Point mutants of an antibody Fv against the mouse ADAMTS15 disintegrin domain

A site built from loops and short strands asks a binder to cover aromatic and sulfur-containing side chains while also finding partners for exposed polar groups, including those of the backbone. Such a site was examined on the disintegrin domain of mouse ADAMTS15 (a disintegrin and metalloproteinase with thrombospondin motifs 15), using a ranked series of antibody Fv mutants. All structures and effects on binding came from a computational model, and none was measured.

Target sequence: SKPITLPEDLPGTSYSLSQQCELAFGVGSKPCPYMQYCTKLWCTGKAKGQMVCQTRHFPWADGTSCGEGKFCLKGACVERHNPNKYRV

Starting Fv: VH: QVQLVQSGAEVKKPGASVKVSCKASGYTFTDSYIHWVRQAPGQGLEWMGYIDAKDGFANYHQNFKDRVTMTRDTSISTAYMELSRLRSDDTAVYYCARGDAKKIPKGTFDPWGQGTTVTVSS VL: DIVMSQSPSSLSASVGDRVTITCKSSQSLYDPLKGKNRLAWYQQKPGKSPKLLIYWADKLESGVPDRFSGSGSGTDFTLTISSLQPEDFATYYCQQNLIPFTFGQGTKLEIK

The two are predicted to dock like this:
């Protein structure tokens, strides 16, 4: 049967954090510093004439890189699974 | 020597606003964030937010976002924090602090200003 | 918000003692891209502003005496003073550096 979703098939492999911010808040929106990886996407926006950080309270896109051999899945930074992990 | 020097003590009534200044020297002001942290008498430290000294981008703690405004004037290397609709529980020492280099942020505060005592009483 | 819990709230010690202070976070502070824990320790003397001691959990800030050290990972962290000096009596705070930044409630170290 068909394999389950692999990291390279996930939207975060195609959309950078900057692109995710632009999709959420419009052209020119950028990721904020000091974010915890994967859990909540924070992006720049304007409030009362000042650029501030804002969020729509959703995580980074699944598949977004969060370290060597690691990607975001449902708001958590997880390691790429070894296909043999559950054998023994 | 890197130094942050803050404006003097303030006494305010409830409902008023206060604006504290923080003048930086000894480094390139626009290379860092300026953070604001307060400490109520006998209490711990509470982070309020930061401003990017270069472009004025700010990130406010949720508890203050409706009452705080952080600004800066790069021509005099000075950051400002204004807190409005003051309450008695806003009585605290207010510190500014330099954040680390923006390219590789450690998320630490060094140095801190000397603190500005704001007293809110009726 | 990530909650930072320090223990003990206060302690008394003599010059020359080895002192440990612990800090627990409500979630992991490990940064998988940096391979570091996002935790700092500060010292604050009465009437003075805080002073940075330790960053990334175990890195000693320049100019800080090497009797100070930090350790721990994930959610459990420790500040150690190997041989207490008179100038070390102060309140110590841990700080996590993910937005929003939060501090532990402080540990007051007093002379016995």

Residues were numbered sequentially along each chain. In the starting model, heavy-chain CDR-H2 lay along the target strand from Gln50 to Cys53, both antibody chains surrounded target Tyr34, and light-chain CDR-L1 met target Gln36 and Tyr37. Each mutant was made from and compared with the current lead, initially the starting Fv.

Heavy-chain Asn59→Tyr, in CDR-H2, made the Fv less likely to bind, by the model. The asparagine had rested against target Cys53, whereas the mutant could not be placed reliably on the target. An aromatic ring may have been too large for this spot beside the strand.

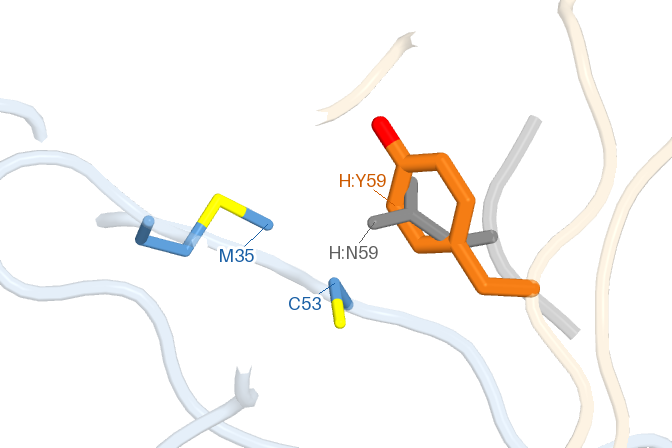
Heavy-chain Asn59→Tyr is shown with target Met35 and Cys53, with the old side chain in gray, the new one in orange and target residues in blue. Throughout, dashed lines are the polar contacts of just the one model drawn; the discussion ignores those that don't recur across predictions.

With heavy-chain Ala58→Phe, also in CDR-H2, the modelled interface deteriorated. The alanine backbone had been hydrogen-bonded to the backbone of target Met51 and Cys53, much as neighboring strands pair in a sheet. The mutant gave no dependable binding geometry. Such pairing requires a close approach, which a phenyl ring plausibly obstructed.

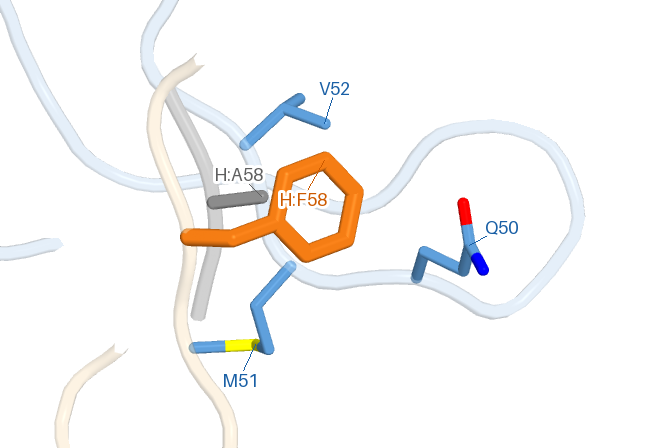
Heavy-chain Ala58→Phe is shown with target Gln50, Met51 and Val52.

The light-chain Ile99→Leu mutant, in CDR-L3, was less likely to bind, by the model. Isoleucine had both packed against target Tyr34 and formed a main-chain hydrogen bond with it, but the leucine contacts could not be established. Because the two residues are isomers, the result suggested that the position of the branch mattered, either for packing or for the shape of the loop.

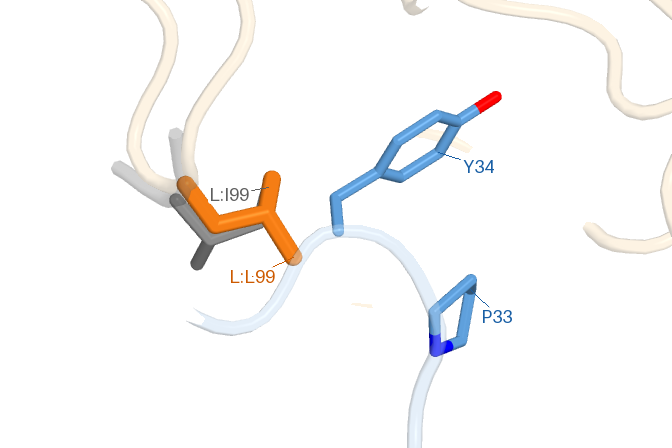
Light-chain Ile99→Leu is shown with target Pro33 and Tyr34.

Heavy-chain Asn59→Ile caused the modelled interface to deteriorate. No trustworthy arrangement emerged to show whether the contact with target Cys53 survived. Isoleucine is much smaller than tyrosine, so bulk alone seemed an incomplete explanation at this position. Both mutations removed a compact polar amide, which may have suited the edge of the paired strands.

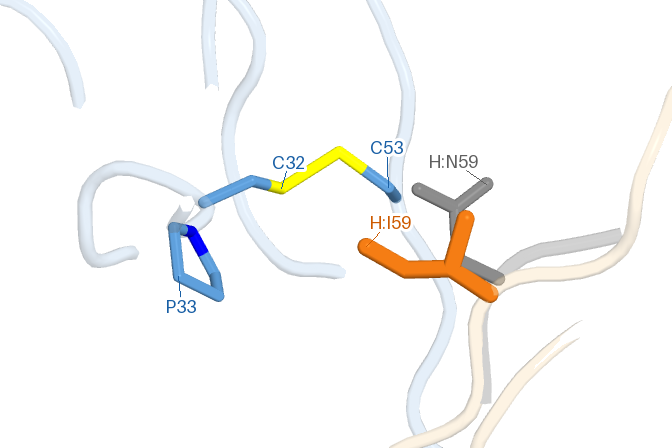
Heavy-chain Asn59→Ile is shown with target Cys32, Pro33 and Cys53.

Light-chain Leu33→Asn, in CDR-L1, improved the modelled interface, and this mutant became the current lead. Leucine had lain against target Tyr37, Cys66 and Gly67, whereas asparagine formed a hydrogen bond to Tyr37. A tyrosine beside a glycine-containing loop offers polar groups as well as nonpolar surface, and in this background the amide may have made better use of them.

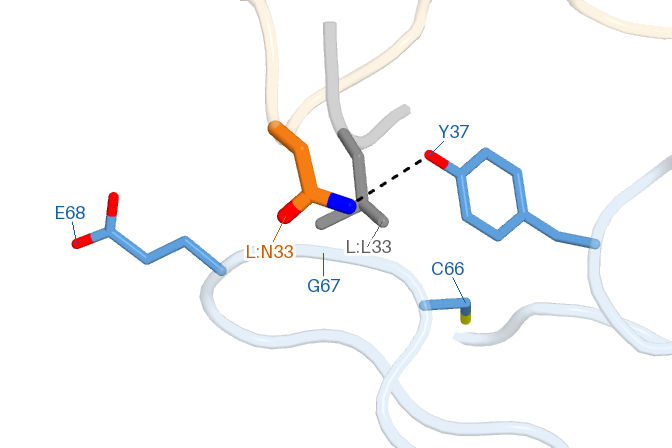
Light-chain Leu33→Asn is shown with target Tyr37, Cys66, Gly67 and Glu68.

After heavy-chain Gly99→Ala, in CDR-H3, the Fv was about as likely to bind as before, by the model, and the mutation was not kept. Glycine had made no persistent contact with the target, and the added methyl group only grazed target Tyr34. Elsewhere, heavy-chain Tyr33 gained packing against target Pro33, and heavy-chain His35 gained packing and a hydrogen bond with target Tyr34. These additions brought no net predicted benefit, for reasons the contacts did not reveal.

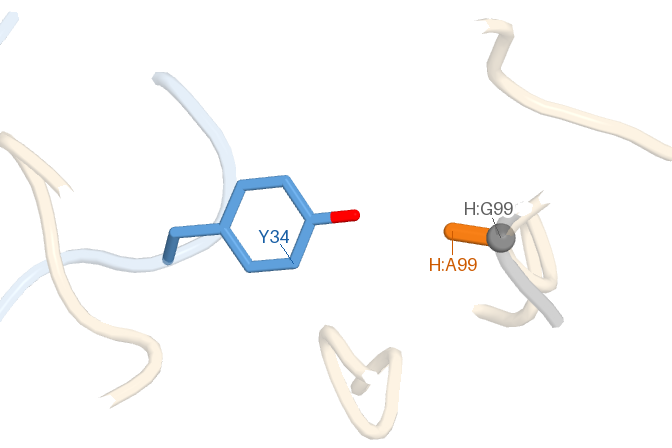
Heavy-chain Gly99→Ala is shown with target Tyr34.

Light-chain Asn97→Asp, in CDR-L3, gave a mutant that the model rated less likely to bind. The asparagine had only brushed target Tyr34, and the placement of the mutant was uncertain, so direct contacts explained little. Aspartate has nearly the same shape but adds a negative charge and removes a hydrogen-bond donor, either of which might have unsettled the loop.

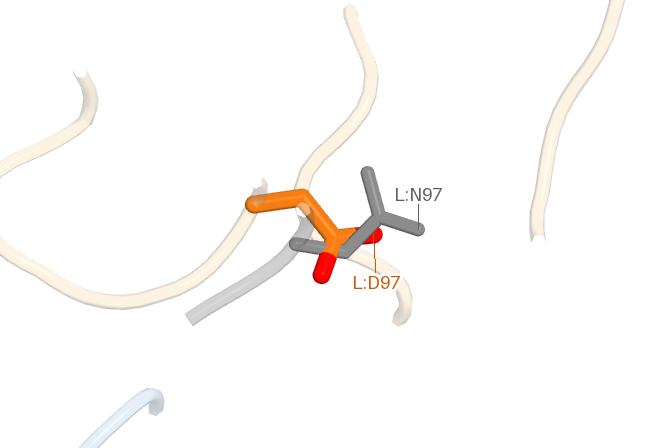
Light-chain Asn97→Asp is shown with no target residue near enough to be drawn.

On introducing heavy-chain Gly107→Tyr into CDR-H3, the modelled interface deteriorated. Glycine had been in marginal contact with target Tyr34, and the mutant yielded no reliable complex. The new side chain may have crowded the residues around that tyrosine or disfavored a backbone conformation available to glycine.

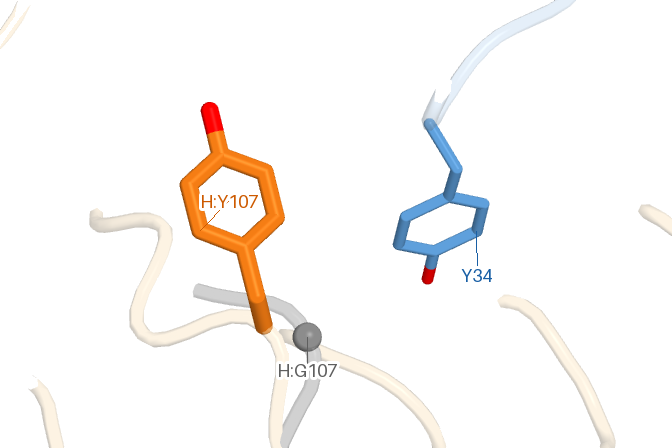
Heavy-chain Gly107→Tyr is shown with target Tyr34.

Light-chain Asp31→Leu, in CDR-L1, left the Fv far less likely to bind, by the model. Aspartate had packed against target Tyr37 and hydrogen-bonded to it, while the leucine mutant could not be positioned with confidence. A leucine side chain can pack but cannot accept a hydrogen bond, so the large decline pointed to an important role for the polar interaction.

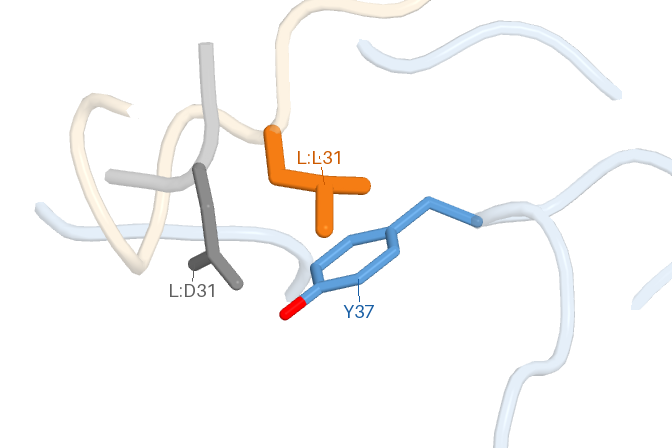
Light-chain Asp31→Leu is shown with target Tyr37.

Heavy-chain Asn59→Tyr was then made in the lead carrying light-chain Asn33, and the modelled interface again deteriorated. As before, packing against target Cys53 gave way to an uncertain complex. The change in CDR-L1 had apparently done nothing to accommodate a ring in CDR-H2.

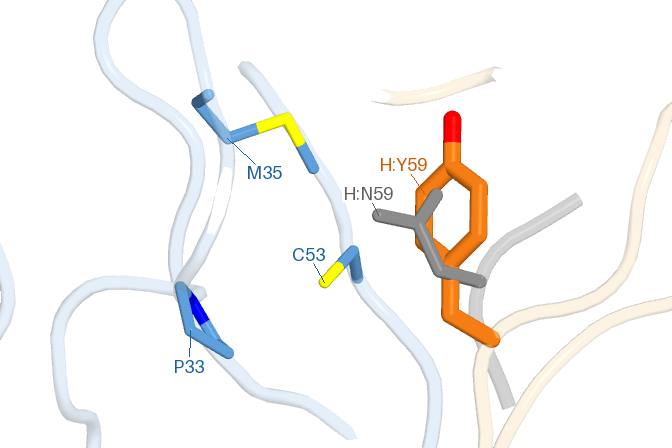
Heavy-chain Asn59→Tyr is shown with target Pro33, Met35 and Cys53.

The heavy-chain Ala58→Trp mutant was, by the model, much less likely to bind. No well-defined arrangement replaced the backbone pairing of alanine with target Met51 and Cys53. Together with the phenylalanine result, this suggested that large rings were incompatible with the close approach of the two strands.

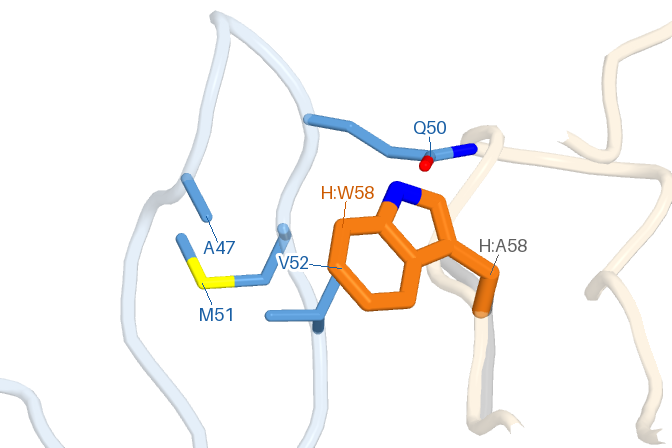
Heavy-chain Ala58→Trp is shown laid onto the pose of the earlier design, with target Ala47, Gln50, Met51 and Val52.

With heavy-chain Gly107→Ser, the modelled interface deteriorated sharply. The glancing contact between glycine and target Tyr34 could hardly account for this, and the contacts of serine were unresolved. Since a small side chain and a large one had both been unfavorable, the position probably required either the backbone freedom of glycine or the absence of any side chain.

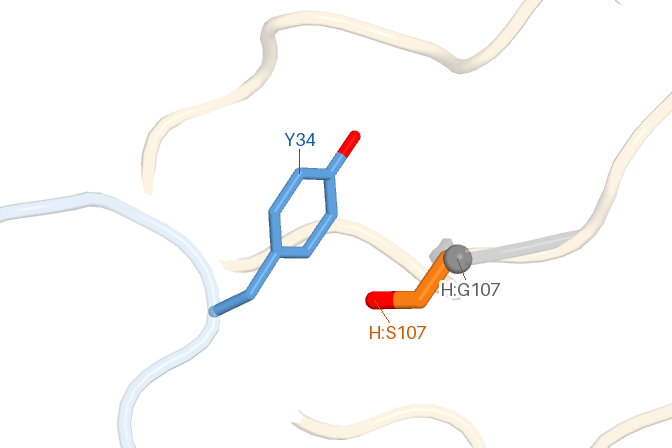
Heavy-chain Gly107→Ser is shown with target Tyr34.

Heavy-chain Gly56→Asn, in CDR-H2, made the Fv more likely to bind, by the model, and joined light-chain Asn33 in the current lead. Glycine had reached target Gln50 only through a backbone hydrogen bond, whereas asparagine both hydrogen-bonded to Gln50 and packed against it. Amides can donate and accept hydrogen bonds, which makes asparagine a reasonable partner for glutamine, and the fuller contact may have explained the gain.

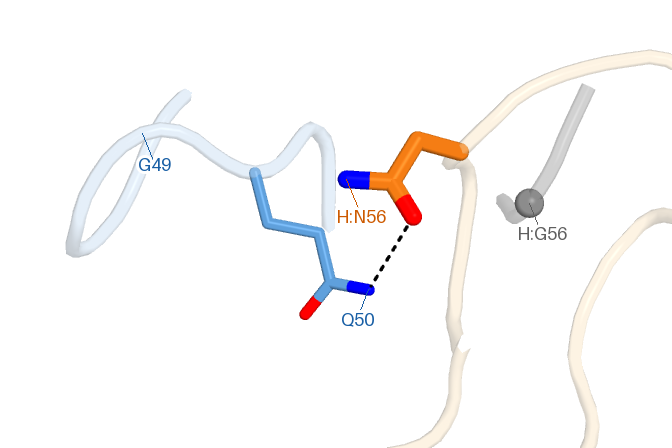
Heavy-chain Gly56→Asn is shown with target Gly49 and Gln50.

At the adjacent position, heavy-chain Phe57→Val improved the modelled interface and was carried into the current lead. Phenylalanine had spread across target Cys32, Pro33, Thr44, Met51, Val52 and Cys53, but valine touched only Met51 and Val52. Heavy-chain framework residue Asp66 gained a salt bridge with target Lys48, and light-chain Ile99 gained packing against target Met35, while heavy-chain Asn56 lost its packing against target Gln50. Valine is β-branched and favors extended strands, and its smaller size may have let the Fv settle differently against the target.

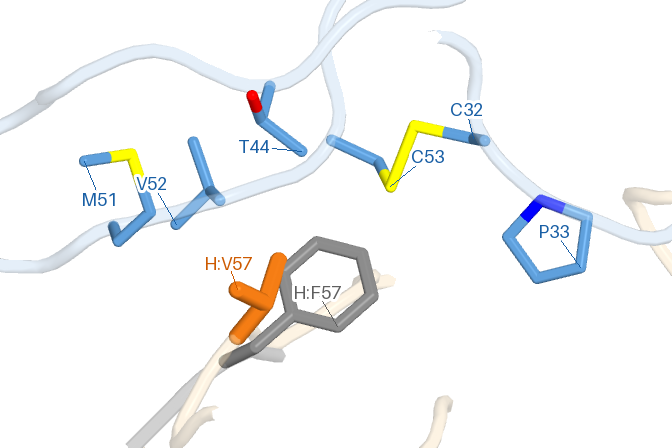
Heavy-chain Phe57→Val is shown with target Cys32, Pro33, Thr44, Met51, Val52 and Cys53.

The reversion light-chain Asn33→Leu left the modelled interface about as favorable as before, so the current lead kept asparagine. In that lead, Asn33 had packed against target Tyr37 and hydrogen-bonded to both Tyr37 and the backbone of target Gly67. Leucine met the same residues through packing alone. Polar and nonpolar contacts thus appeared comparable here, implying that the earlier advantage of asparagine depended on the rest of the design.

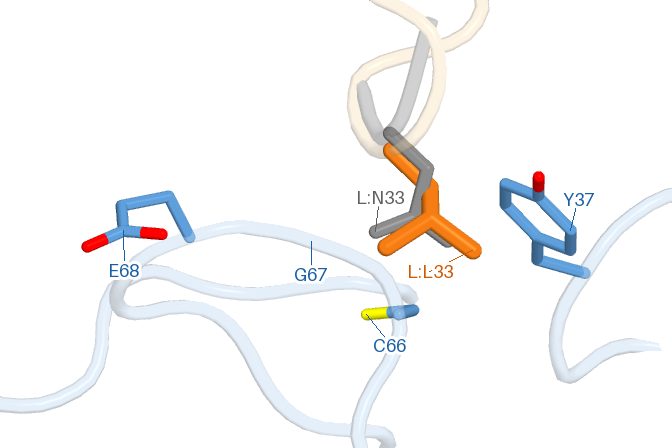
Light-chain Asn33→Leu is shown with target Tyr37, Cys66, Gly67 and Glu68.

The best design overall combined light-chain Leu33→Asn with heavy-chain Gly56→Asn and Phe57→Val. It was far more likely to bind than the starting Fv, by the model, although its interface was predicted with only moderate confidence.

Final Fv: VH: QVQLVQSGAEVKKPGASVKVSCKASGYTFTDSYIHWVRQAPGQGLEWMGYIDAKDNVANYHQNFKDRVTMTRDTSISTAYMELSRLRSDDTAVYYCARGDAKKIPKGTFDPWGQGTTVTVSS VL: DIVMSQSPSSLSASVGDRVTITCKSSQSLYDPNKGKNRLAWYQQKPGKSPKLLIYWADKLESGVPDRFSGSGSGTDFTLTISSLQPEDFATYYCQQNLIPFTFGQGTKLEIK

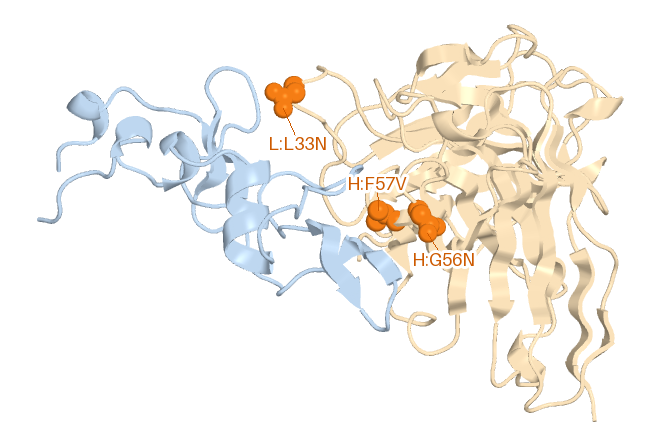
The whole final complex is shown with the target in pale blue, the Fv in pale orange and the side chains that differ from the start as orange spheres.

Along the target strand from Gln50 to Cys53, the predictions favored backbone pairing supported by compact heavy-chain residues: valine at 57, alanine at 58 and asparagine at 59. Heavy-chain Tyr60 and the backbone of Met70 added hydrogen bonds to target Gln50, and heavy-chain Asp66 paired with target Lys48. Asparagine was preferred to glycine at heavy-chain 56 when introduced, although it had no steady contact in the final model.

Target Tyr34 was enclosed by heavy-chain Tyr33, Tyr50 and Pro105 and light-chain Ile99 and Phe101, with a hydrogen bond to heavy-chain Asp100. Of these, only Ile99 was varied, and it was preferred to leucine. At target Tyr37, the predictions favored a hydrogen-bonding aspartate at light-chain 31, while light-chain 33 ultimately accepted either asparagine or leucine. The changes to avoid, by the model, were large rings at heavy-chain 58, tyrosine or isoleucine at heavy-chain 59, leucine at light-chain 31 or 99, a negative charge at light-chain 97, and the loss of glycine at heavy-chain 107.